# Editing a helical minibinder against archaeal Rpo5

This site on Rpo5, a subunit of archaeal DNA-directed RNA polymerase, mixes nonpolar side chains with hydroxyls, charged groups and exposed backbone, mostly on strands and loops. A binder must cover the nonpolar surface while compensating the polar groups for the water it displaces.

Target sequence: MKIDILKHTLVPHHEIHEILSAEEVEKLLKTYKIKKEDLPQILVTDPVVKAIGAKEGDVIKIIRRSPTAGESVAYRLVVRKEII

Starting binder: SAERLREAIARLEDVERNAGSMPPTELTRKQDLLEDSADLLALMEPDAAIRERALGAAYGMNPNVSMRNPANRRELVANVRIMIGLLKARLARQ

The predicted pose of the binder on its target:
Amino acid sequence: MKIDILKHTLVPHHEIHEILSAEEVEKLLKTYKIKKEDLPQILVTDPVVKAIGAKEGDVIKIIRRSPTAGESVAYRLVVRKEII
Amino acid sequence: SAERLREAIARLEDVERNAGSMPPTELTRKQDLLEDSADLLALMEPDAAIRERALGAAYGMNPNVSMRNPANRRELVANVRIMIGLLKARLARQ
């Protein structure tokens, strides 16, 4: 099932989405000592990916502002289809 | 509000029941639901220890792990179960 049910949020959040440069991606992977393919994935069909113009192979940075926990940062690899 | 608590519980129970069949990209999005649920509880809960447990269950989880790894899926489900319990307890006190 491919339904994104997170569109209806329980608490308002402010999210910022950025496409990382190749240099930023390299630094991220070195910092976390991982391969690009080890990142959590987001589909090219995701509304966020479409809205910011990200393409397959891009790494996006998601900054979520929580009213109680402050700021959290997540990274996602844009993929065309699920890689199991 | 009791309505929001019931909604959060229902959505988290759906994750608990269906995590084994959800695609990894969908499960990754469920971390957002877990965080939203913790925020909801923390905004209404006067007990600091309960707030801390809720926030820890959601925000203590690494947002940059792959749900293709079964251990990470199990960690997500374990935290979902903790959150369901905390939300139900709060609802009972409404």

All structures and binding changes were computed predictions rather than measurements. Each candidate was made from the incumbent, the best design at that point, and compared with it. Target residues are identified as such; all others belong to the binder.

## L to K at position 55

With L to K at position 55, the binder was predicted to bind with about unchanged strength. On helix 3, K55 rested against target T68, which L55 had only grazed, but A42 lost its contact there. The edit was not kept.

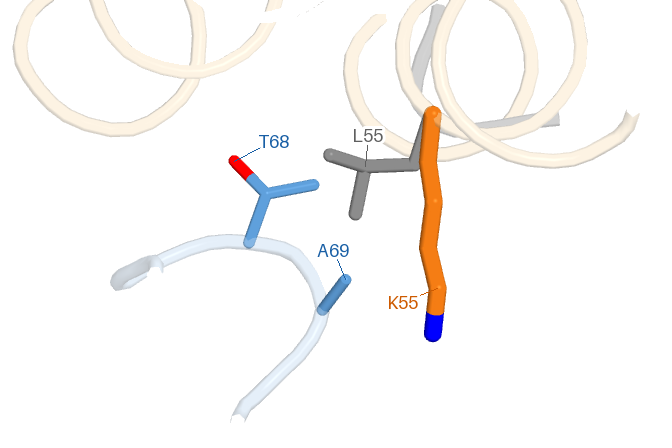
L to K at position 55 beside target T68 and A69, with the old side chain gray, the new one orange and target residues blue. Each close-up shows one of several predicted models, with close polar atoms joined by dashes; the text goes by what most predictions agree on, which may be fewer bonds.

## P to E at position 23, D to G at 39, A to Q at 42

Edited by P to E at position 23, D to G at 39 and A to Q at 42, the binder was expected to bind far less strongly. It could not be placed reliably and was dropped. Glycine cannot reproduce the side-chain hydrogen bonds from D39, on helix 2, to target H13, S66 and T68. However, replacing P23 beside target E82, or A42 beside target T68, may also have mattered.

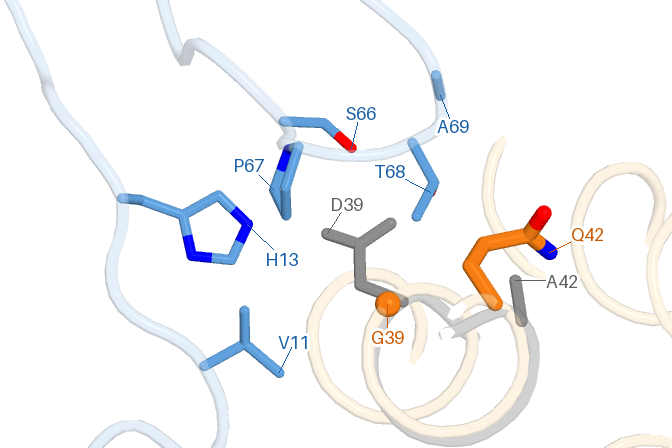
D to G at position 39 and A to Q at 42, overlaid on the earlier pose near target H13, S66 and T68.

## D to V at position 32

D to V at position 32 gave predicted binding on par with the incumbent, which stayed. On helix 2, D32 had formed a salt bridge with target R64 but lay near the like-charged target E15; valine touched target L6 instead. Losing both attraction and repulsion may have balanced out.

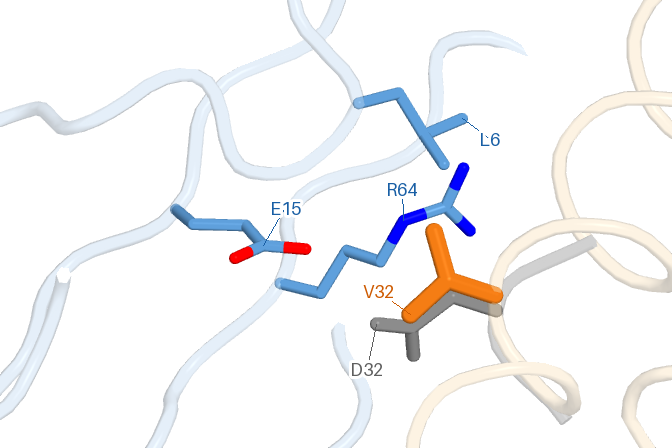
D to V at position 32, with target L6, E15 and R64.

## R to A at position 11, K to L at 30, L to I at 40

Together, R to A at position 11, K to L at 30 and L to I at 40 made the modelled binder stick far less tightly. R11, on helix 1, had hydrogen-bonded to the backbone of target H8, while K30 and L40 only brushed target I5 and V11, respectively. No dependable pose emerged to explain the loss, and the candidate was discarded.

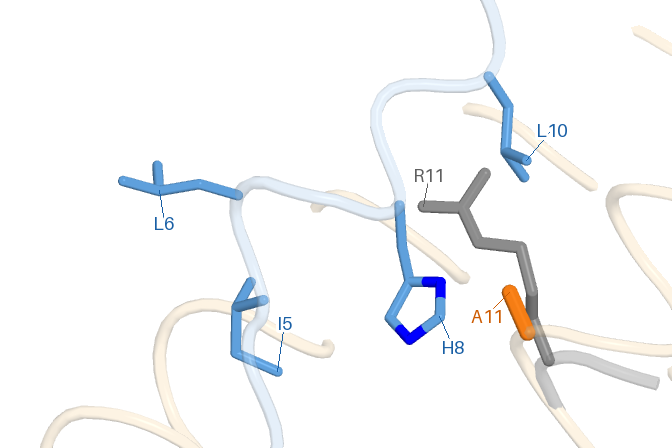
R to A at position 11, with target H8 and L10.

## E to Q at position 7

With E to Q at position 7, predicted affinity was roughly preserved. Contact between this helix 1 position and target L10 became marginal, suggesting that neither close packing nor the charge was essential. The incumbent remained.

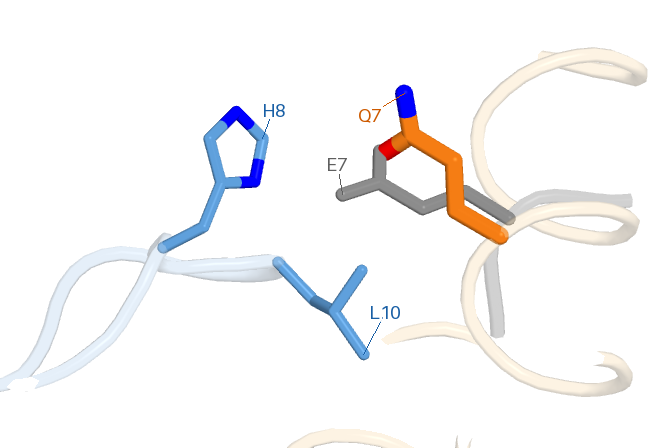
E to Q at position 7, with target H8 and L10.

## L to V at position 40, Y to L at 59

The candidate carrying L to V at position 40 and Y to L at 59 was computed to bind far less strongly. Its placement was uncertain, and it was dropped. On helix 3, Y59 had lain against target S66 and A69, hydrogen-bonding to the serine. Losing its ring and hydroxyl was a plausible cause, though inseparable from shortening L40 near target V11.

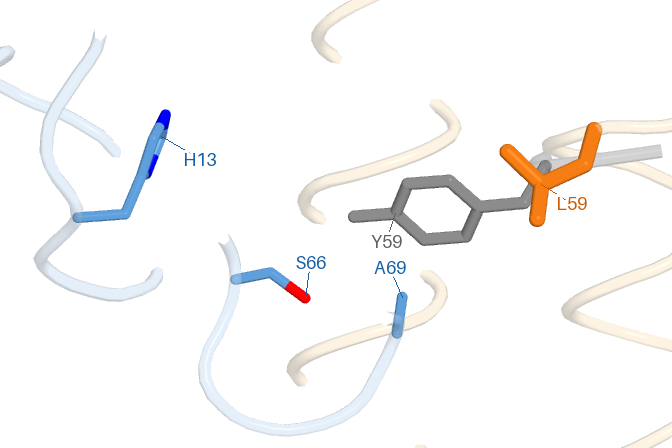
Y to L at position 59, with target H13, S66 and A69.

## R to F at position 4, E to H at 26, Y to R at 59

Bearing R to F at position 4, E to H at 26 and Y to R at 59, the binder was predicted to bind less strongly. Positions 4 and 26 made little contact before or after. R59 traded the hydrogen bond to target S66 for bonds to the backbone of target A69 and G70, but brought a possibly repulsive positive charge near target R64. None of the edits was retained.

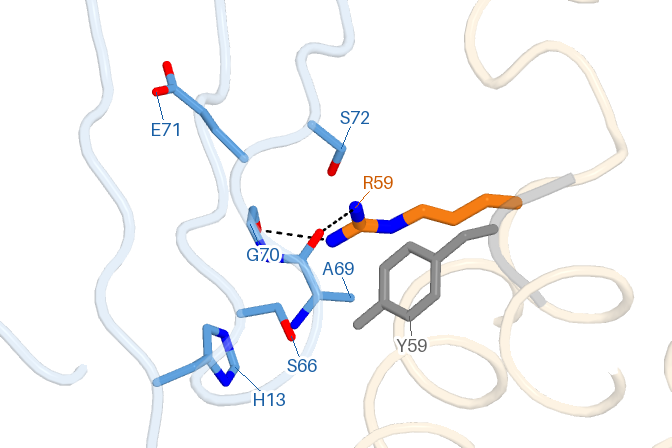
Y to R at position 59, with target S66, A69 and G70.

## K to E at position 30, D to E at 39, Y to V at 59

After K to E at position 30, D to E at 39 and Y to V at 59, the binder was expected to bind far more weakly. It lacked a trustworthy pose and was set aside. K30 had been peripheral, so disturbing the hydrogen bonds of D39 and Y59 around target S66 seemed the likelier explanation.

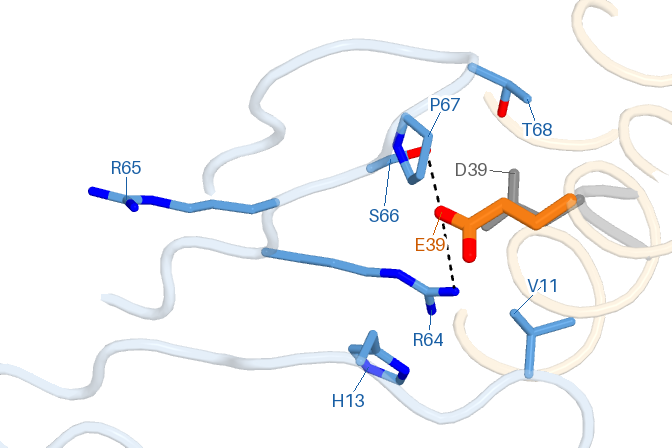
D to E at position 39, with target H13, R64, S66 and T68.

## T to N at position 25

T to N at position 25 yielded a better predicted binder, which became the incumbent. Near the start of helix 2, N25 kept the packing and backbone hydrogen bond to target E82, but lost threonine's other bond to it and its contacts with target Q41 and L43. These local changes did not explain the gain. A small shift may have helped, since D36 gained a hydrogen bond to target T9, and D39 replaced D32 in a salt bridge with target R64.

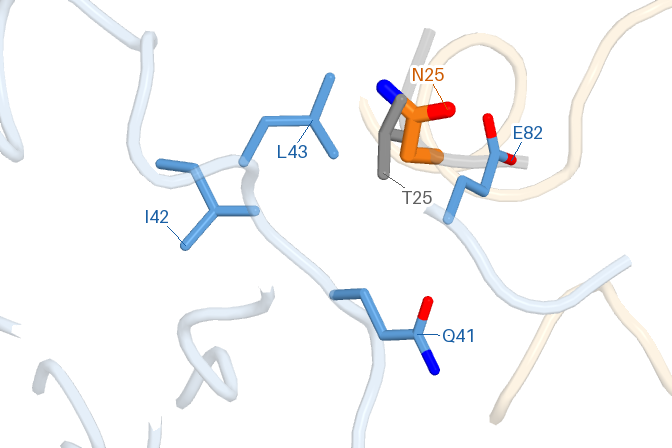
T to N at position 25, with target Q41, L43 and E82.

## R to K at position 4, R to L at 11, P to S at 23

Combined, R to K at position 4, R to L at 11 and P to S at 23 made the modelled binder stick more tightly. The old residues had only skimmed the target. K4, on helix 1, now hydrogen-bonded to the backbone of target L10, and loop residue S23 to target E82, while L11 made no lasting contact. Either bond could have contributed, and all three edits were carried forward.

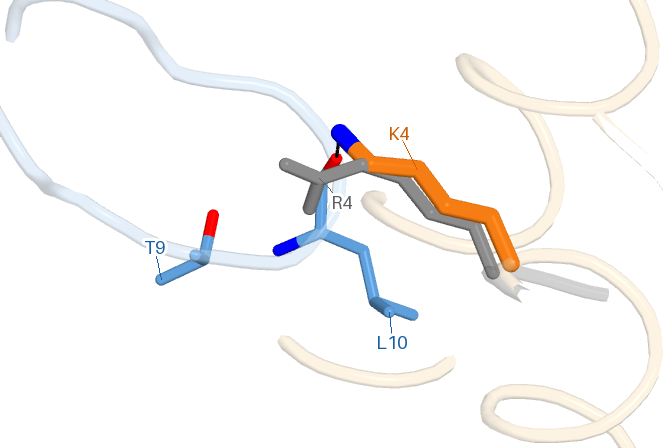
R to K at position 4, with target T9 and L10.

## R to E at position 68

With R to E at position 68, predicted affinity fell. Loop residue R68 had hydrogen-bonded to the backbone of target E37 and lain against target I83 and I84; glutamate merely grazed target Q41. A shorter side chain with no hydrogen-bond donor probably could not fill that role, and R68 stayed.

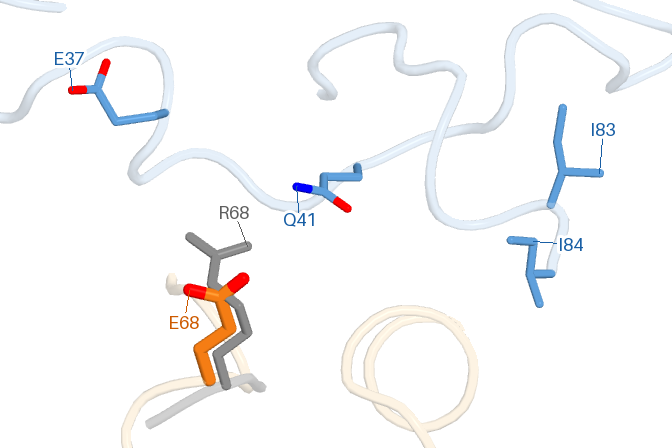
R to E at position 68, with target E37, Q41, I83 and I84.

## D to K at position 39

The candidate with D to K at position 39 was computed to bind far less strongly than the incumbent. It had no reliable pose and was rejected. D39 had paired with target R64 and hydrogen-bonded to target S66 and T68, a setting probably hostile to a long, positive side chain.

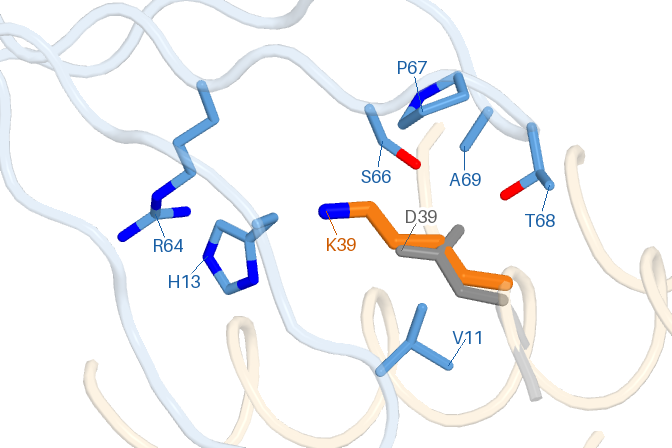
D to K at position 39, with target R64, S66 and T68.

## E to L at position 35, L to V at 41

Bearing E to L at position 35 and L to V at 41, the binder was predicted to bind more strongly, and both helix 2 edits were kept. L35 gave up glutamate's salt bridge but still lay against target R64, and D32 no longer sat close to target E15. Less crowding of negative charge may have helped. Position 41 made no steady contact in either form, but an indirect contribution remained possible.

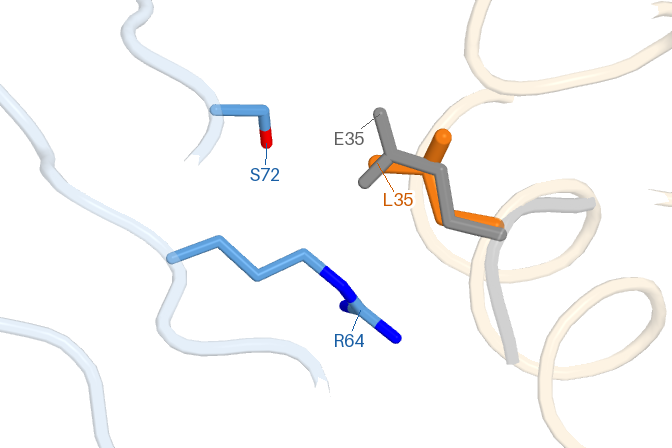
E to L at position 35, with target R64 and S72.

## D to T at position 39

Edited by D to T at position 39, the binder was expected to bind less strongly. Threonine still touched target V11 but lost the contact with target P67, the salt bridge to target R64 and the hydrogen bonds to target S66 and T68. Nearby L43 also lost its packing, suggesting that aspartate helped seat this stretch of helix. D39 was retained.

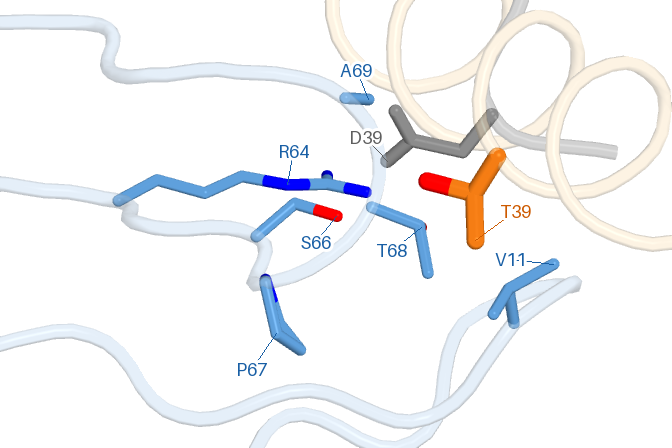
D to T at position 39, with target V11, R64, S66 and T68.

## K to F at position 4, D to N at 36, D to E at 39

K to F at position 4, D to N at 36 and D to E at 39 gave a far poorer predicted binder, which was dropped. F4 exchanged the bond to target L10 for contact with target I3. N36 lost the bond to target T9 and held target R64 by a hydrogen bond instead of a salt bridge. E39 still engaged target R64 and S66 but missed target P67 and T68, perhaps because of its extra length. The individual costs were unresolved.

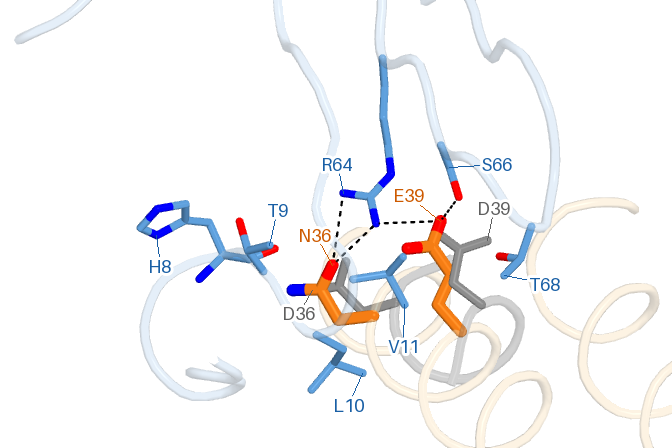
D to E at position 39 and D to N at 36, with target T9, R64, S66 and T68.

## E to F at position 7, E to V at 26, L to N at 40

Jointly, E to F at position 7, E to V at 26 and L to N at 40 made the modelled binder stick far less tightly. F7 lost contact with target L10, and V26 scarcely reached target E82. L40 had covered target V11, whereas polar N40 lay against target L10. Losing that nonpolar contact may have contributed, along with the broken links from K4 to target L10 and from D36 to target R64. The incumbent stood.

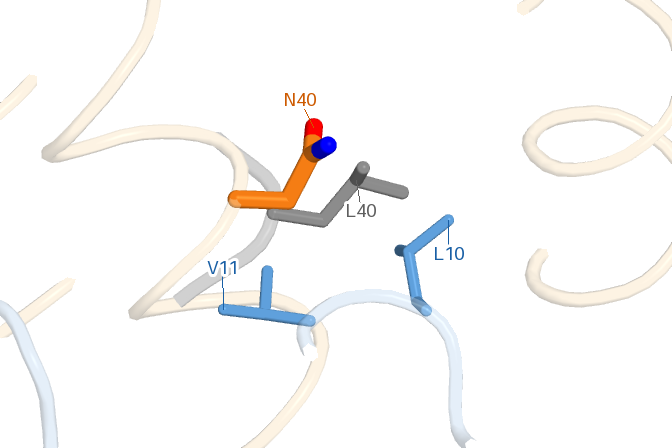
L to N at position 40, with target L10 and V11.

## The final design and what the target favored

The best design combined R to K at position 4, R to L at 11, P to S at 23, T to N at 25, E to L at 35 and L to V at 41. It was predicted to bind far more strongly than the starting binder, with a confidently modelled interface.

Final binder: SAEKLREAIALLEDVERNAGSMSPNELTRKQDLLLDSADLVALMEPDAAIRERALGAAYGMNPNVSMRNPANRRELVANVRIMIGLLKARLARQ

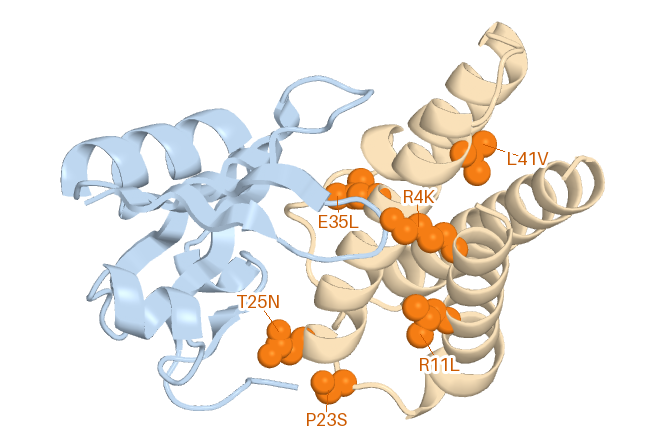
The final complex, with the target pale blue, the binder pale orange and side chains differing from the start as orange spheres.

The predictions favored a polar center on helix 2, with the clearest evidence for a short, acidic D39 engaging target R64, S66 and T68. D36 and the ring and hydroxyl of Y59 supported it, while nonpolar L35 lay against target R64, and L40 and L43 covered target V11. Those supporting roles rested on contacts or combined edits. At the edges, single edits favored N25 beside target E82 and the long donor R68 reaching the backbone of target E37; the donors K4 and S23 were favored only within a group.

The predictions argued against replacing D39 or making position 68 acidic and, less directly, against removing Y59 or making position 40 polar. Not every salt bridge needed preserving, since those at positions 32 and 35 appeared dispensable.